Side-chain variants of a nanobody against a GAD-related domain-containing protein

The starting design is a nanobody of 122 residues, modelled against a GAD-related domain-containing protein. It sits on a patch of helices and adjoining loops, which it meets mainly through its third complementarity-determining region (CDR3), with CDR2 also touching.

Target sequence: MPESIALQPFVDAYPPDPGVRVPGEAFLAYGVAHFPEALIELWRAHGLGFYGDQQIALVDPGVWTDSLQTWLGTGVTSIPFAVTSFGHIYHYDHVDGADRIQCLDPHFQNNVVIPGDMTDFFNQHLPSRSSHLADLRALRQGARDARGALAADEIYFFTPMLALGGQVRQENLDKGNGPVHLDIVHQMVRQHVHQR

Starting design: AVQLQASGGGFVQPGGSLRLSCAASGFTFSSYNMGWFRQAPGKEREFVSAIDRLTRTGYYADSVKGRFTISRDNSKNTVYLQMNSLRAEDTATYYCAATNQYDYLAEEFDYWGQGTQVTVSS

Predicted structure:
């Protein structure tokens, strides 16, 4: 029965880590009100936490909502549901009768729409060679070797940050609380722009 | 500083009613889900109820469904627990708490009140 869930290809490519936990009924009811059934089914089958040896986290939206609003404005209506080990926030809303999935990239300060529905996102986009998961695999492994595994809501990042001239290099990797780091990046980027 | 001030506890006979209030300060109240937990002497703290910050949907432990009603007033930064048809087993210290999360586990609540005593006795 677990093998028949809509998002099984994602689970096969990125198996749940130890410590992934099925959320309680209140969370699942919240999910039914806001997200496609495919994601609810995934939560029921496996739950919240890290997948694919910490390549991506399925998260409680409340932890990351303030970060999303800080970066995109308080008018944002989309809801965060997944975060990469480097702090890319995937967020969802239903617009004009269709699913919309977007990715906030804190390193390059962009927010892009990912084509397709929730099933396409998990089963096709994330396992593809063009996704952040594949693109950052070697760098993530190096960060884990150098800085250790991530705790809940932690991410890897660069010091100095890329937005202010830092380079993508193994020796520049650090880790810390994701929402805290994203706030710092946002503040520093705004200060840099204002000083120019 | 964050403060959650619970009040409204007291002595009541079985079948009676009480209304608990919890006034909040020191954080953006409308950005938090609010909950009530209770703890009787010698027992672990248990979930009673929680209320969604946006939809105001109430969630309840099975032991209190149909008897307790949670509500909130964002203009007063206050969460309420209306407790009806009280039973002896409802005797406990009741704590209000706040979290930004939607999975209402005790360890996921960031801020806790000092509690108010409810005693249900003949």
């Amino acid at each position: 029965m677990p093998e028949s869930i809509a998002l099984q290809p994602f689970v096969d490519a990125y198996p749940p880590d130890p410590g992934v936990r099925v959320p309680g009924e209140a969370f699942l009811a919240y999910g039914v009100a806001h997200f496609p059934e495919a994601l609810i089914e995934l939560w029921r089958a496996h739950g919240l936490g890290f997948y694919g040896d910490q390549q991506i986290a399925l998260v409680d939206p409340g932890v990351w909502t303030d970060s999303l609003q800080t970066w995109l404005g308080t008018g944002v209506t989309s809801i965060p549901f997944a975060v990469t080990s480097f702090g890319h926030i995937y967020h969802y809303d239903h617009v004009d009768g269709a699913d919309r999935i977007q990715c906030l990239d804190p390193h390059f300060q962009n927010n892009v729409v990912i084509p397709g529905d929730m099933t396409d996102f998990f089963n096709q986009h994330l396992p593809s060679r063009s996704s952040h998961l594949a693109d950052l695999r070697a760098l993530r492994q190096g960060a884990r070797d150098a800085r250790g595994a991530l705790a809940a809501d932690e991410i890897y990042f660069f010091t100095p940050m890329l937005a202010l001239g830092g380079q993508v290099r193994q020796e520049n990797l650090d880790k810390g609380n994701g929402p805290v780091h994203l706030d710092i990046v946002h503040q520093m980027v705004r200060q840099h722009v204002h000083q120019r | 500083a964050v403060q959650l001030q619970a009040s409204g506890g007291g002595f009541v006979q079985p079948g009676g009613s009480l209304r608990l209030s919890c006034a909040a300060s020191g954080f953006t109240f409308s950005s938090y889900n609010m909950g009530w937990f209770r703890q009787a002497p010698g027992k672990e703290r248990e979930f009673v109820s929680a209320i969604d910050r946006l939809t105001r949907t109430g969630y309840y432990a099975d032991s209190v469904k149909g008897r307790f009603t949670i509500s909130r007033d964002n203009s007063k930064n206050t969460v309420y627990l209306q407790m009806n048809s009280l039973r002896a087993e409802d005797t406990a210290t009741y704590y209000c708490a706040a979290t930004n999360q939607y999975d209402y586990l005790a360890e996921e609540f960031d801020y806790w009140g000092q509690g108010t005593q409810v005693t249900v006795s003949s």

Residues are numbered sequentially along each chain, not by an antibody scheme. Binder residues N100 to Y104 lie against two stretches of the target, R21 to Y30 and D60 to V63, while binder Y59 rests on target A26. All structures and outcomes here are computed predictions, and none has been checked by experiment. Each variant adds one mutation to the parent sequence, meaning the best design up to that point.

For the variant with R to L at position 53, predicted affinity relative to the parent sequence falls. This CDR2 arginine only grazes target G62 and T65, yet with leucine the binder has no reliable placement. A long polar side chain may suit the target backbone here, although such light contact does not establish the cause.

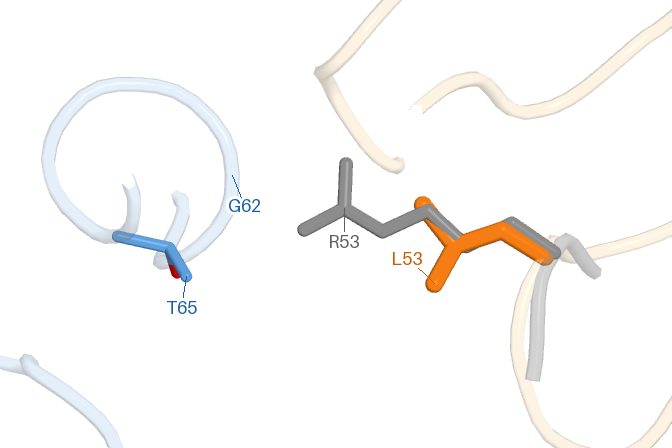
R to L at position 53, overlaid on the parent pose near target G62 and T65, with the old side chain gray, the new one orange and target residues blue. In every panel, a dashed line is a polar contact in that particular model; the text follows the consensus of the predictions, so the two can differ.

Y to F at position 104 is likely a setback. The CDR3 tyrosine lies against target A26, and without its hydroxyl the modelled complex becomes uncertain. Phenylalanine could in principle pack the same way, so that contact does not explain the loss.

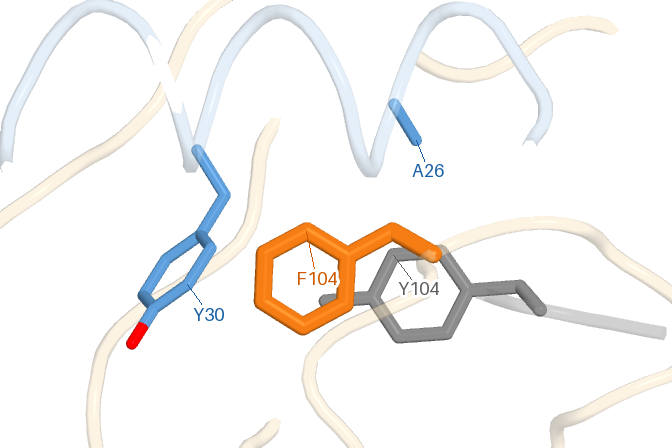
Y to F at position 104, with target A26 and Y30.

Where N is changed to L at position 100, predicted affinity drops. The asparagine touches target G62 and hydrogen-bonds to its backbone, whereas the leucine variant has no well-defined binding geometry. Leucine is similar in size but lacks the amide, which suggests that polarity matters here.

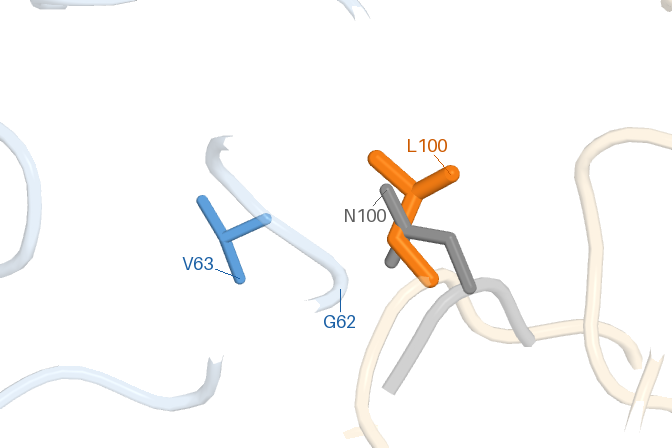
N to L at position 100, with target G62 and V63.

What Y to R at position 59 does is reduce predicted binding. The tyrosine covers A26 on a target helix, and with arginine the binder cannot be placed with confidence. A small nonpolar side chain is plausibly better matched by a ring than by a flexible, charged partner.

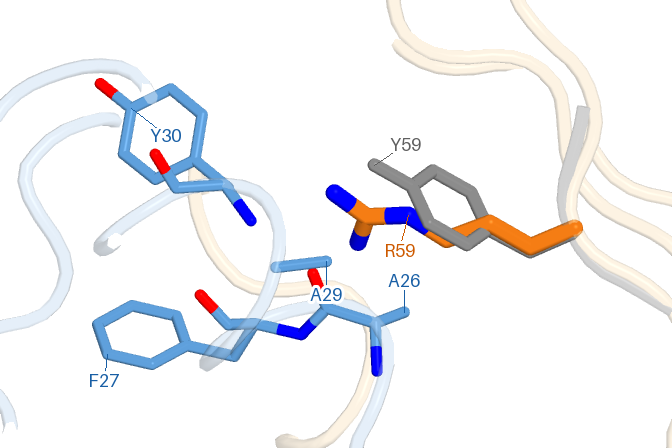
Y to R at position 59, overlaid on the parent pose, with target A26, F27, A29 and Y30.

For the variant with Y to F at position 102, computed affinity falls. The tyrosine nestles against target F27, Y30 and G62, and its backbone hydrogen-bonds to target D60. Phenylalanine keeps both ring and backbone but yields no dependable complex. The hydroxyl therefore seems to matter, although the contacts do not show why.

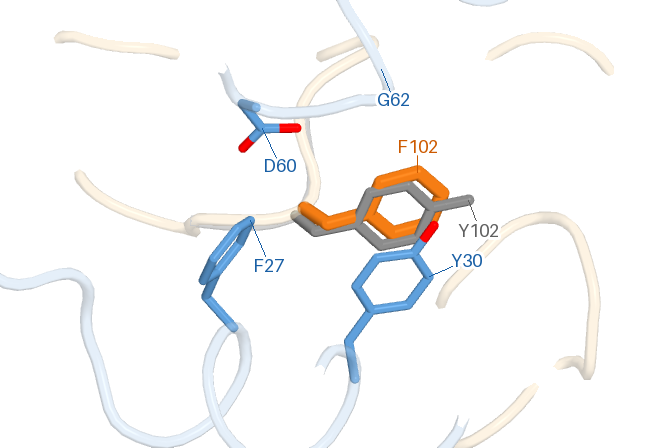
Y to F at position 102, with target F27, Y30, D60 and G62.

D to F at position 103 is likely a step backward. The aspartate forms a salt bridge with target R21, hydrogen-bonds to the backbone of G24 and touches P23 and F27, while its own backbone bonds to target D60. With phenylalanine the binding mode is unresolved, probably because a bulky nonpolar ring can replace neither of the carboxylate's polar interactions.

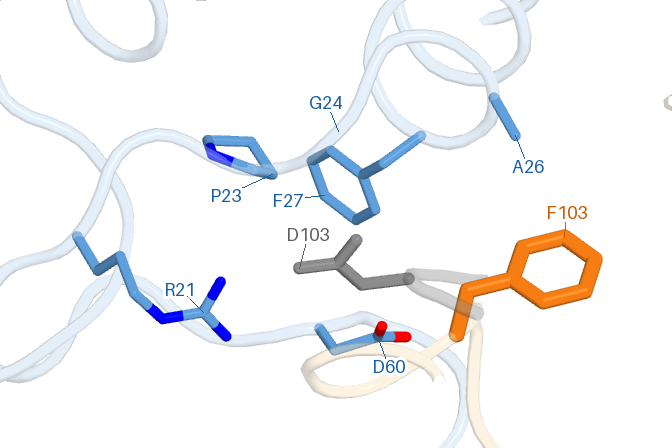
D to F at position 103, overlaid on the parent pose, with target R21, P23, G24, F27 and D60.

Where Y is changed to R at position 102, expected affinity declines. No trustworthy arrangement replaces the tyrosine's fit against target F27, Y30 and G62. Arginine can stack on aromatic rings, but its shape and charge appear to be a poor substitute here.

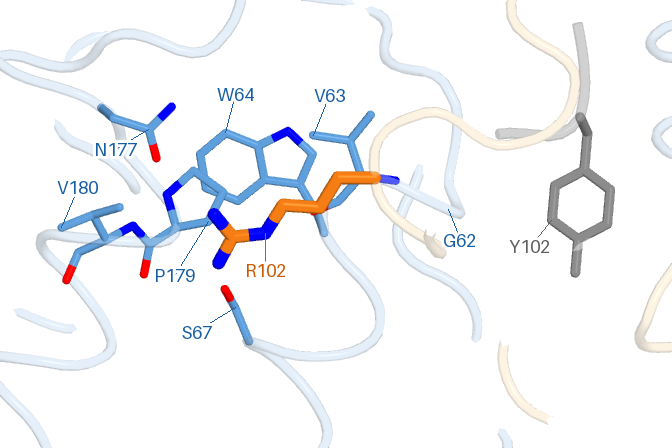
Y to R at position 102, overlaid on the parent pose, with target G62, V63, W64, S67, N177, P179 and V180.

The effect of Y to I at position 102 is to weaken predicted binding. Isoleucine offers target F27 and Y30 a short, branched surface in place of a flat ring, and the binder's position becomes doubtful. Hydrophobic character alone is apparently insufficient. The starting design is still the parent sequence.

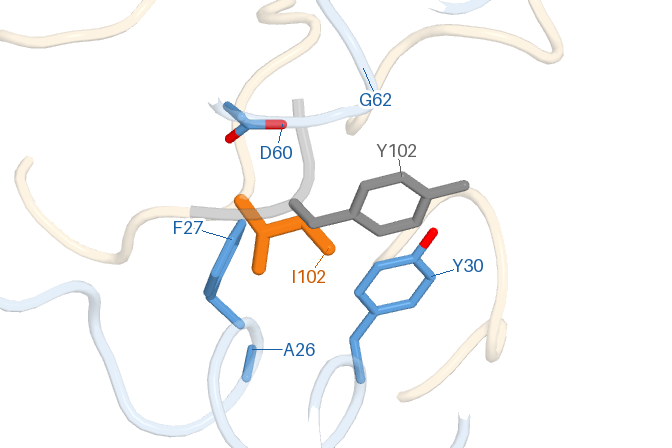
Y to I at position 102, with target A26, F27, Y30, D60 and G62.

For the variant with E to F at position 108, predicted affinity rises sharply. The CDR3 glutamate has no consistent contact with the target, whereas phenylalanine packs against target R21. An aromatic face can lie along an arginine's aliphatic stem or attract its charged tip in a cation–π interaction, and either could account for the gain. Opposite charge alone does not make a residue an arginine's partner. This variant becomes the parent sequence.

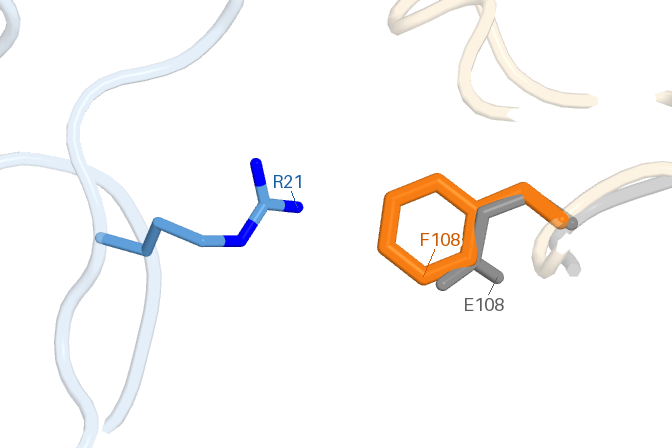
E to F at position 108, with target R21.

Y to R at position 104 is likely a major setback. The parent's ring rests on target A26, but the arginine variant finds no convincing fit. Taken with the phenylalanine result, this suggests that the site prefers the whole tyrosine, ring and hydroxyl together.

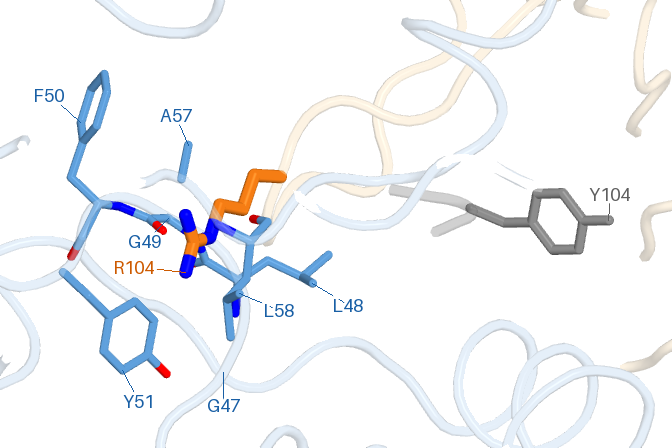
Y to R at position 104, overlaid on the parent pose, with target G47 to Y51, A57 and L58.

Where Q is changed to H at position 101, predicted affinity climbs. Both residues lie against target D60 and V63, and the contact between binder F108 and target R21 is lost in this model, so the contacts alone do not explain the gain. The more rigid imidazole ring may fit better beside an acidic and a nonpolar neighbor. H101 joins F108 in the parent sequence.

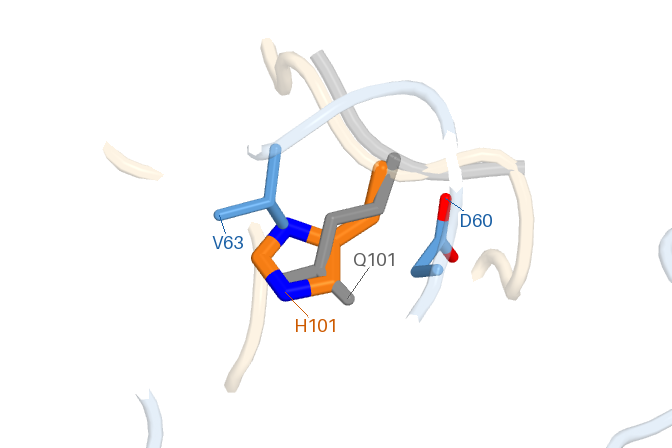
Q to H at position 101, with target D60 and V63.

What L to F at position 54 does is boost predicted binding. The CDR2 leucine makes no lasting contact, while phenylalanine reaches T65 on a target helix. The larger ring presumably spans a gap and adds buried surface. This mutation is also carried forward.

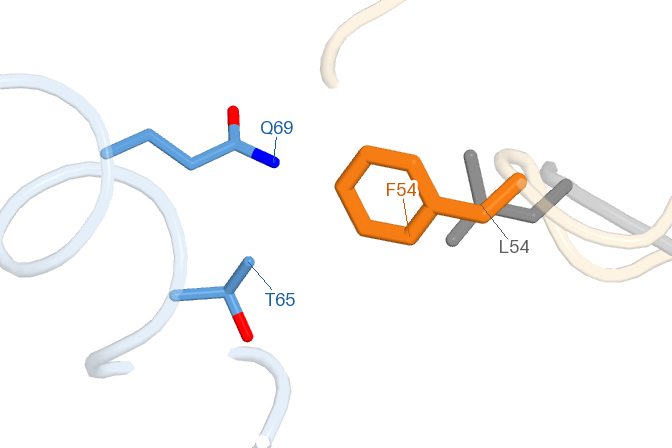
L to F at position 54, with target T65 and Q69.

For the variant with Y to D at position 59, computed affinity falls steeply. In the current parent sequence the tyrosine spreads across target E25, A26 and A29, but aspartate reaches only A26, and its charge may be repelled by E25. Since arginine also fares poorly, the position seems to call for a broad, uncharged side chain.

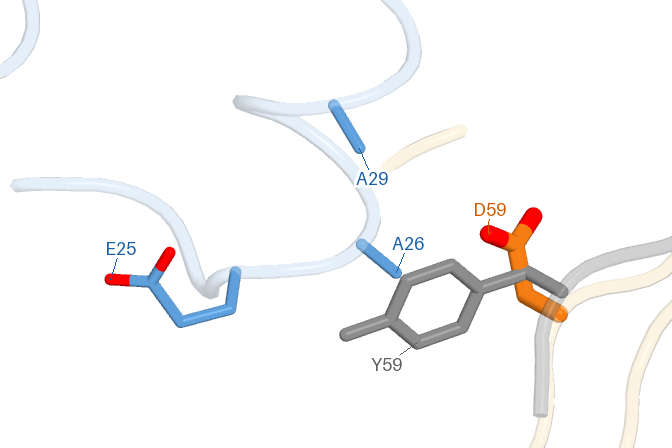
Y to D at position 59, with target E25, A26 and A29.

Y to N at position 102 is likely a setback. Asparagine still touches target F27 and Y30 and keeps the backbone bond to D60, and it trades packing on G62 for a hydrogen bond to that residue's backbone. Elsewhere, binder Y59 loses contact with target E25. The new bond apparently does not repay the loss of the large phenolic ring.

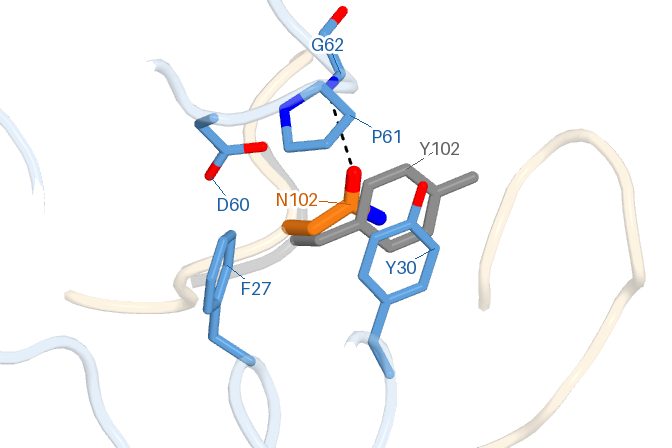
Y to N at position 102, with target F27, Y30, D60, P61 and G62.

Where S is changed to T at position 31, predicted affinity is essentially preserved. Either CDR1 residue merely brushes target D66, so the added methyl group probably has little to act on. The parent sequence keeps its serine.

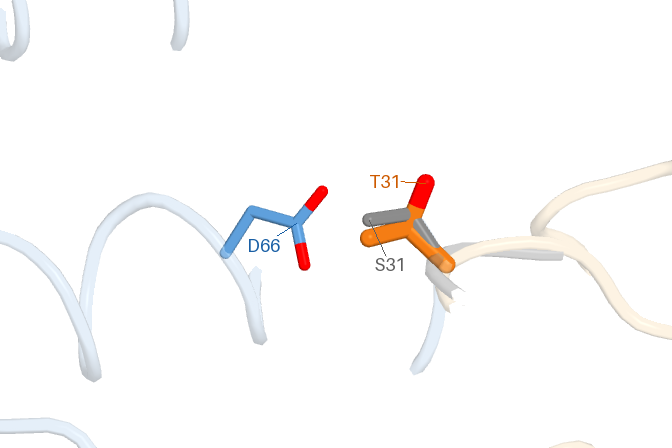
S to T at position 31, with target D66.

The best design of the series combines E to F at position 108, Q to H at position 101 and L to F at position 54. It is predicted to bind far better than the starting design, and its interface is modelled with confidence. In this complex binder F108 again lies against target R21, binder R53 hydrogen-bonds to the backbone of target G62, and binder N100 touches G62 and V63 without its initial hydrogen bond.

Final design: AVQLQASGGGFVQPGGSLRLSCAASGFTFSSYNMGWFRQAPGKEREFVSAIDRFTRTGYYADSVKGRFTISRDNSKNTVYLQMNSLRAEDTATYYCAATNHYDYLAEFFDYWGQGTQVTVSS

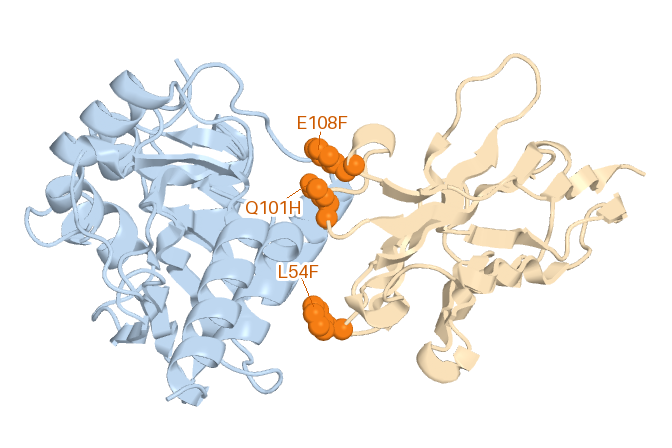
The whole final complex, with the target pale blue, the binder pale orange and the side chains that differ from the start as orange spheres.

Against this target, the predictions favor an interface carried by CDR3. Its core is a tyrosine at binder position 102 against target F27 and Y30 and an aspartate at 103 paired with target R21, both bonded through their backbones to target D60. Polar side chains, N100 and R53, are preferred to leucine beside target G62. Around this core the models favor rings on the binder: H101 on target D60 and V63, F108 on R21, F54 on T65, and Y59 and Y104 on the helix bearing A26. They argue against putting a charge at position 59, exchanging the aspartate at 103 for a nonpolar ring, or replacing the tyrosines at 102 and 104, even with phenylalanine.